The starting design is a nanobody of 118 residues, and it has no reliably predicted position on its target, a tetratricopeptide repeat-containing protein from Actinomycetes. All structures here are computed, and every statement about binding is a prediction drawn from a modelled interface, not a measurement.

Target sequence: MLTPEFKSGTSSDEGRTLLPSLAAQLTGDPDTARDGFERVFKARKGTHSGDVADVLLGNLLIQSGDPAAALEPLSYTRGRCDGTFAGYAAHLEWHVLIGQDEKERASKVLQ

Starting nanobody: QVQLVESGGGLVQAGGSLRLSCAASRSTSIPSSMGWYRQAPGKQRELVADIKSSGRTLYADSVKGRFTIARDNAKNTAYLQMNSLKPEDTAVYYCNAWFLDYRYEDLWGQGTQVTVSS

Residues are numbered sequentially along each chain, not by an antibody scheme. Each candidate is made from the best design so far, called the working design, and is compared with it.

## Candidate 1: CDR2 and the base of CDR3

The prediction for D50E, R56D and N96W together is unfavorable. They lengthen an acid, reverse a charge and add a bulky ring, but neither design has a dependable pose to show which change matters.

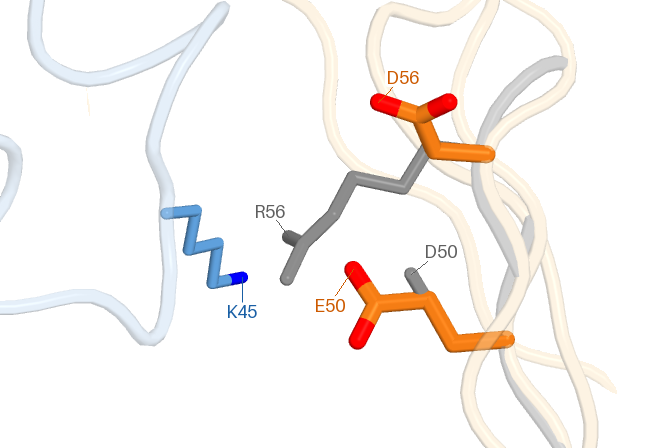
R56D and D50E are shown with target Lys45, with old side chains in gray, new ones in orange and target residues in blue. Throughout, dashed lines are the polar contacts of just the one model drawn; the discussion ignores those that don't recur across predictions.

## Candidate 2: valine at 106

Introduced into the working design, D106V produces a predicted loss in binding. A CDR3 carboxylate gives way to a small hydrophobic group. The charge may be useful, though no trustworthy contacts confirm this.

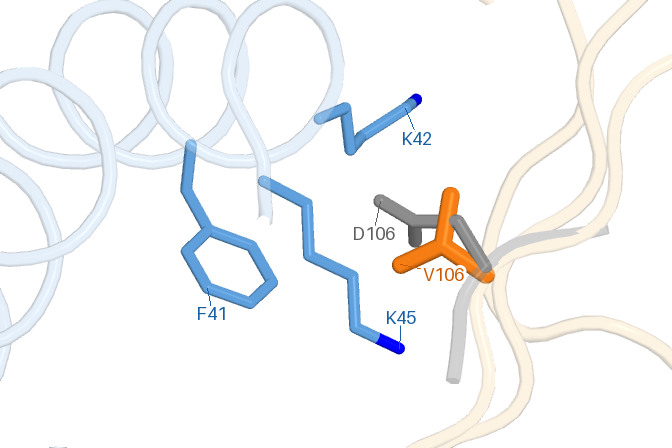
D106V is shown with target Phe41, Lys42 and Lys45.

## Candidate 3: asparagine at 56

The binder bearing R56N is expected to stick to the target worse than the working design. Its placement remains uncertain, so we learn only that a short, neutral amide is a poor substitute for this CDR2 arginine.

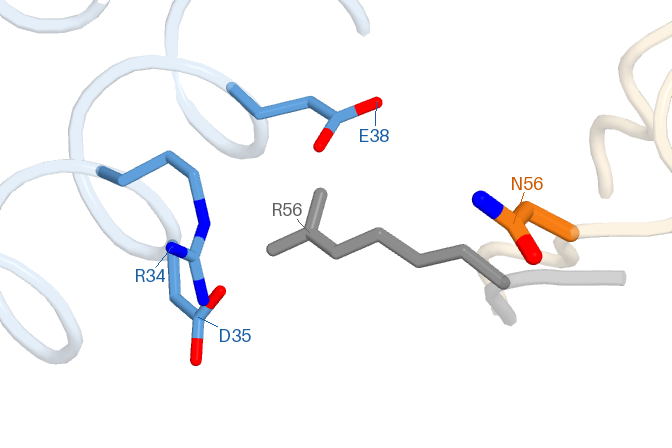
R56N is shown with target Arg34, Asp35 and Glu38.

## Candidate 4: an arginine and two tyrosines

The computed effect of R56K, Y102L and Y104F on binding is unfavorable. Position 56 stays positive while CDR3 loses two hydroxyls and a ring. With no settled pose, the cause stays open.

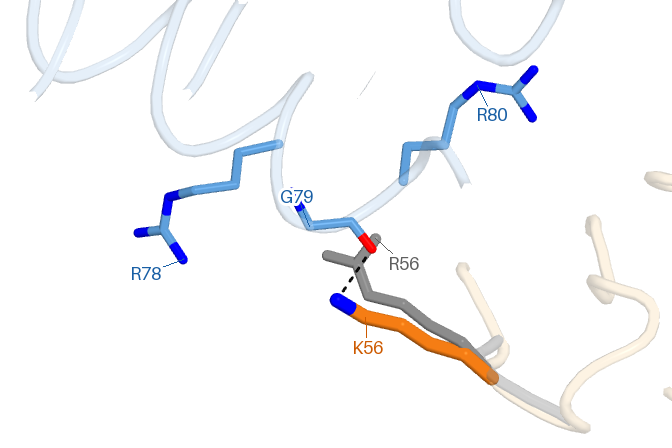
R56K is shown with target Arg78, Gly79 and Arg80.

## Candidate 5: redistributing charge

For Y59D, Y104R and D106G, the prediction is unfavorable. Two aromatic residues become charged, and an acid becomes flexible glycine. No credible interface is available to separate their effects.

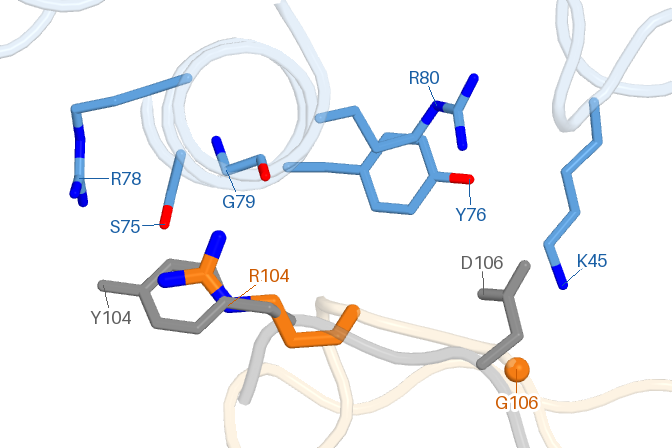
Y104R and D106G are shown with target Lys45, Ser75, Tyr76, Arg78, Gly79 and Arg80.

## Candidate 6: positions 52, 98 and 102

Introduced together, K52T, W98F and Y102R produce about no net change in predicted binding. A positive charge moves from CDR2 to CDR3 and a ring shrinks, but the pose is still unresolved. The starting sequence remains the working design.

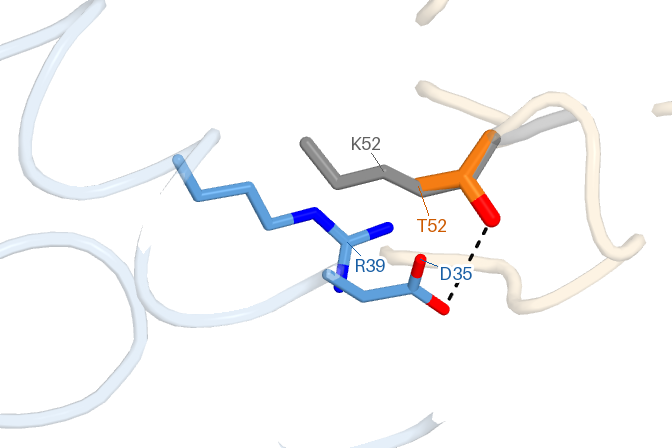
K52T is shown with target Asp35 and Arg39.

## Candidate 7: leucine at 96

The binder bearing N96L is predicted to hold the target less well than the working design. Leucine is near asparagine in size, but its side chain cannot form hydrogen bonds. This hints at a preference for polarity, without reliable contacts to support it.

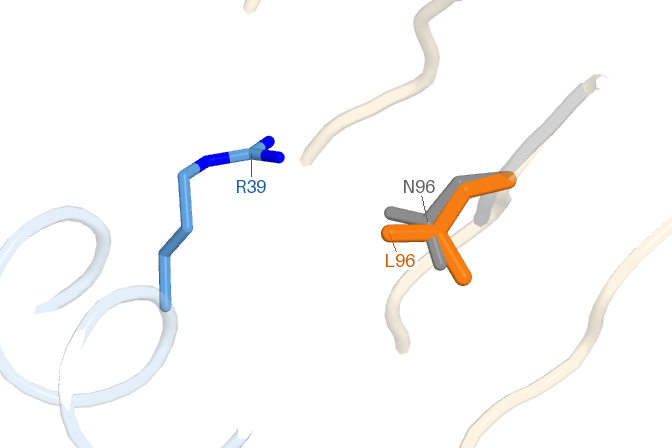
N96L is shown with target Arg39.

## Candidate 8: positions 50, 56 and 104

The modelled effect of D50N, R56A and Y104R on binding is unfavorable. CDR2 loses two opposite charges and CDR3 gains a positive one. The binder's position is again too uncertain to explain the result.

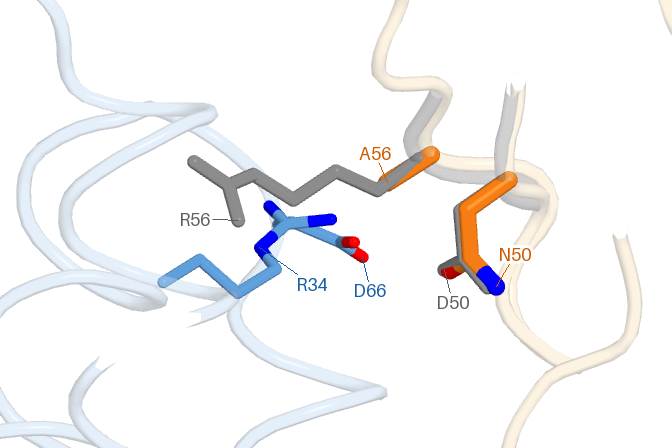
R56A and D50N are shown with target Arg34 and Asp66.

## Candidate 9: tyrosine at 100

For L100Y, the prediction is favorable, and this candidate becomes the working design. With Leu100 the binder has no clear placement. Now Tyr100, in CDR3, rests against Leu71 and Ser75 on a target helix and hydrogen-bonds to target Glu93. Tyrosine plausibly suits this mixed surface because it combines a ring for packing with a polar tip.

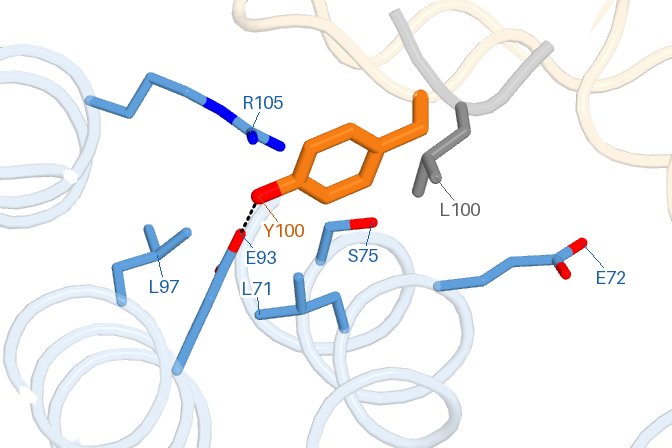
L100Y is shown with target Leu71, Glu72, Ser75, Glu93, Leu97 and Arg105.

## Candidate 10: tryptophan at 100

Introduced into the working design, Y100W produces a loss in computed binding. The defined pose disappears, and with it the evidence for contact with target Leu71, Ser75 and Glu93. Since both leucine and tryptophan fall short, the site probably favors tyrosine's shape or hydroxyl over hydrophobic bulk alone.

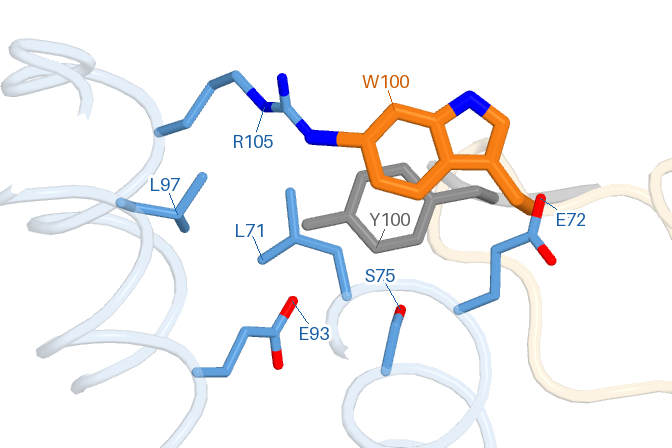
Y100W is shown with target Leu71, Glu72, Ser75, Glu93, Leu97 and Arg105.

## Candidate 11: leucine at 101

The binder bearing D101L is expected to stick far worse than the working design. Its original Asp101 only grazes target Arg78, yet with leucine the binder can no longer be placed reliably. So slight a contact does not explain so large a loss, and an effect on loop shape or overall charge is only a guess.

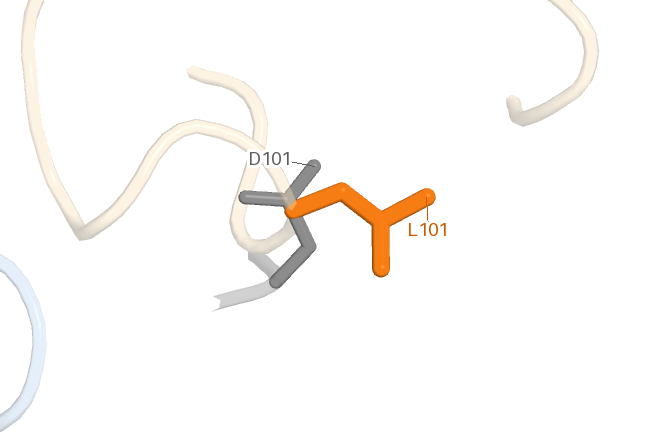
D101L is shown, with no target residue close enough to be drawn.

## Candidate 12: glutamate at 52

The predicted effect of K52E on binding is strongly unfavorable. Binder Lys52 lies against target Glu72 and forms a salt bridge with it, despite the nearby positive charge of target Lys42. Glutamate leaves no convincing pose. It might seem a good partner for Lys42, but turning attraction to Glu72 into repulsion probably costs more.

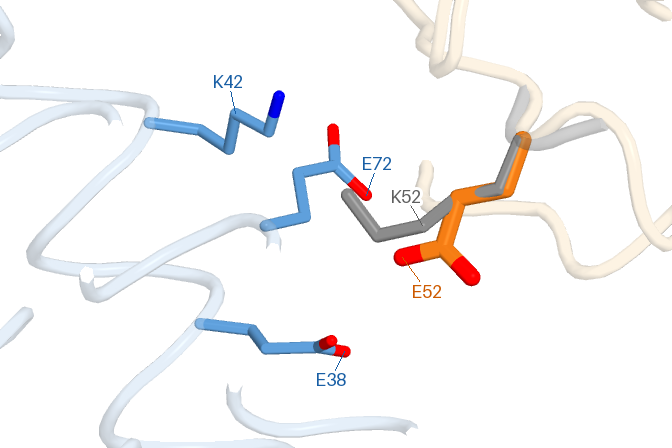
K52E is shown with target Glu38, Lys42 and Glu72.

## Candidate 13: tyrosine at 56

For R56Y, the prediction is favorable, and the mutation joins L100Y in the working design. Binder Arg56 forms a salt bridge with target Glu38 but also presses against the like-charged target Arg34. Tyr56 gives up the bridge and packs against both helix residues.

Relief of repulsion may help, but neutral asparagine fares worse than arginine in the starting background. The likelier reading is that tyrosine removes the charge conflict while still supplying a broad packing surface.

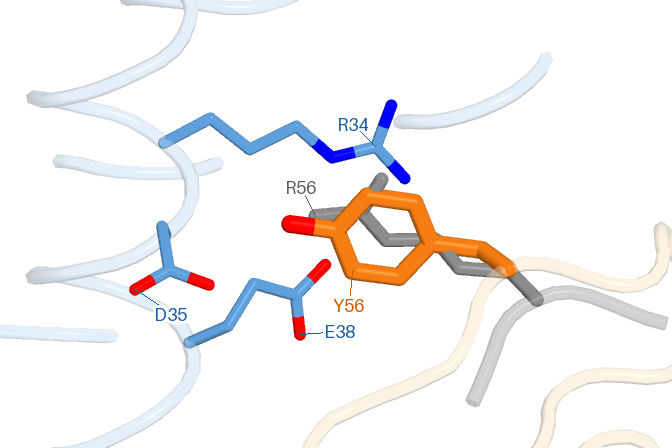
R56Y is shown with target Arg34, Asp35 and Glu38.

## Candidate 14: CDR1 and the base of CDR3

Introduced into the working design, S32A, N96D and W98Y produce a large predicted gain in binding, and all three are carried forward. Binder Ala32 touches target Glu72, as serine does. Asp96 turns asparagine's hydrogen bond with target Lys45 into a salt bridge. Tyr98 keeps tryptophan's packing against target Glu72 and Tyr76, and adds hydrogen bonds to target Ser75 and the backbone of Tyr76.

Elsewhere, binder Tyr100 gains packing against target Arg105, and binder Tyr104 against target Arg78, while binder Asp106 loses a hydrogen bond to target Tyr76. The new polar contacts offer a plausible explanation, but no mutation is tested alone, so the credit belongs to the set.

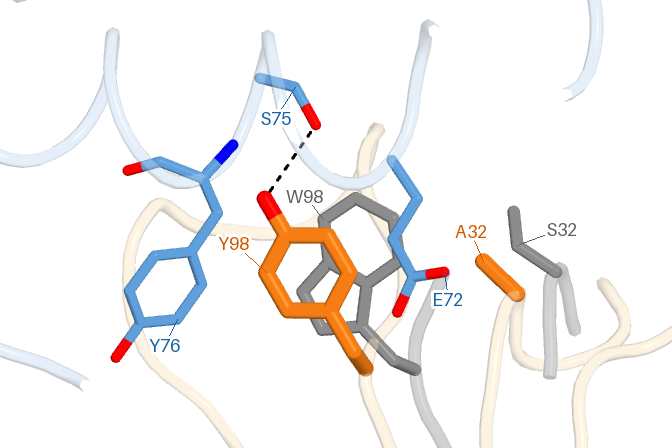
W98Y and S32A are shown with target Glu72, Ser75 and Tyr76.

## Candidate 15: glutamate at 50

The binder bearing D50E is predicted to hold the target far less well than the working design. Binder Asp50 sits against target Lys42 in a salt bridge, whereas the glutamate variant has no dependable pose. The charge is unchanged, so the extra methylene probably crowds the site or misplaces the carboxylate. A chemically conservative mutation can still be costly.

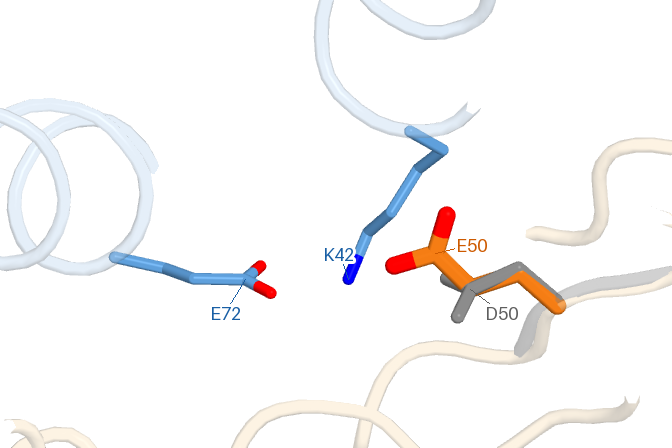
D50E is shown with target Lys42 and Glu72.

## Candidate 16: glutamine at 58

The computed effect of L58Q on binding is strongly unfavorable. Binder Leu58 nestles against target Glu38 and Lys42, and with glutamine the placement becomes uncertain. Charged residues have hydrocarbon stems, which leucine likely covers better than a polar amide can.

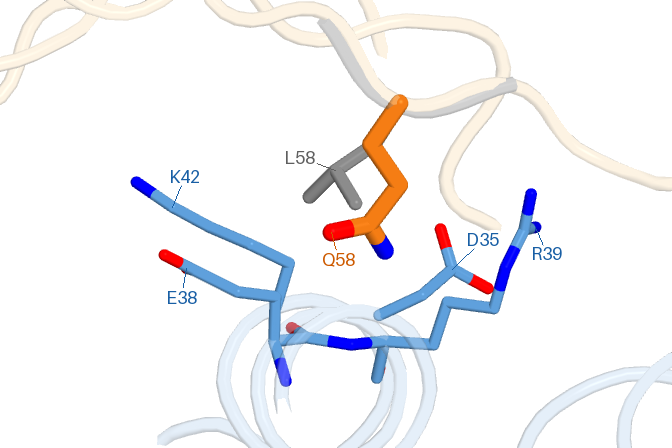
L58Q is shown with target Asp35, Glu38, Arg39 and Lys42.

## Candidate 17: proline at 105

For E105P, the prediction is unfavorable. Neither residue at this CDR3 position keeps a steady contact with the target, yet the pose shifts. Binder Lys52 gains packing against target Glu38 and moves away from target Lys42. Binder Tyr56 hydrogen-bonds to the backbone of target Asp35, and binder Leu58 reaches target Arg39.

Meanwhile, target Glu72 loses its packing with binder Ala32 and its hydrogen bond with binder Ser33. Proline restricts the backbone, so it may act at a distance by reshaping the loop.

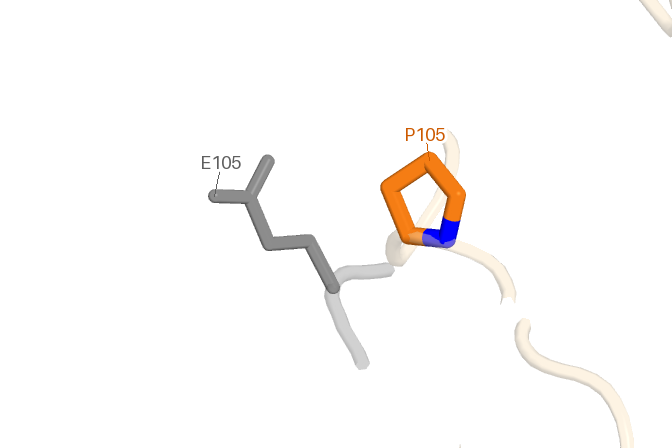
E105P is shown, with no target residue close enough to be drawn.

## The resulting design

The best design overall is candidate 14, which carries S32A, R56Y, N96D, W98Y and L100Y. Its predicted binding is far better than that of the starting nanobody, and its interface is modelled with moderate confidence.

Final sequence: QVQLVESGGGLVQAGGSLRLSCAASRSTSIPASMGWYRQAPGKQRELVADIKSSGYTLYADSVKGRFTIARDNAKNTAYLQMNSLKPEDTAVYYCDAYFYDYRYEDLWGQGTQVTVSS

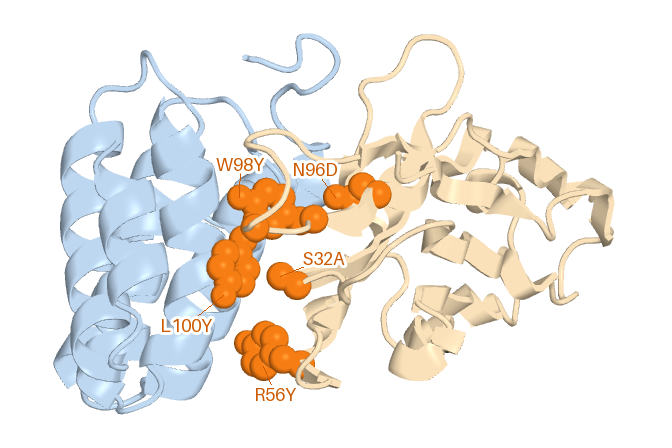
The whole final complex is shown with the target in pale blue, the binder in pale orange and the side chains that differ from the start as orange spheres.

## What this target wants

The predictions favor tyrosines against the target's helices. Binder Tyr56 covers target Arg34 and Glu38, binder Tyr98 engages target Glu72, Ser75 and Tyr76, and binder Tyr100 lies on target Leu71, Ser75 and Arg105. The earlier hydrogen bond from Tyr100 to target Glu93 is absent from the final model, so it may be dispensable.

They also favor well-placed complementary charges. Binder Asp50 pairs with target Lys42, and binder Lys52 with target Glu38 and Glu72. Binder Asp96 and Asp106 share target Lys45, while binder Asp101 pairs with target Arg105. Among these charges, binder position 58 does better with hydrophobic leucine. The binder's framework residues Tyr37, Gln44, Arg45 and Trp108 add packing along the target loop from Glu5 to Lys7, although no mutation tests their importance.

The predictions argue against lengthening the binder's acid at 50, reversing the charge at 52, putting an amide at 56 or 58, or using hydrophobic side chains at 96, 101 and 106. They likewise disfavor leucine or tryptophan at 100 and proline at 105.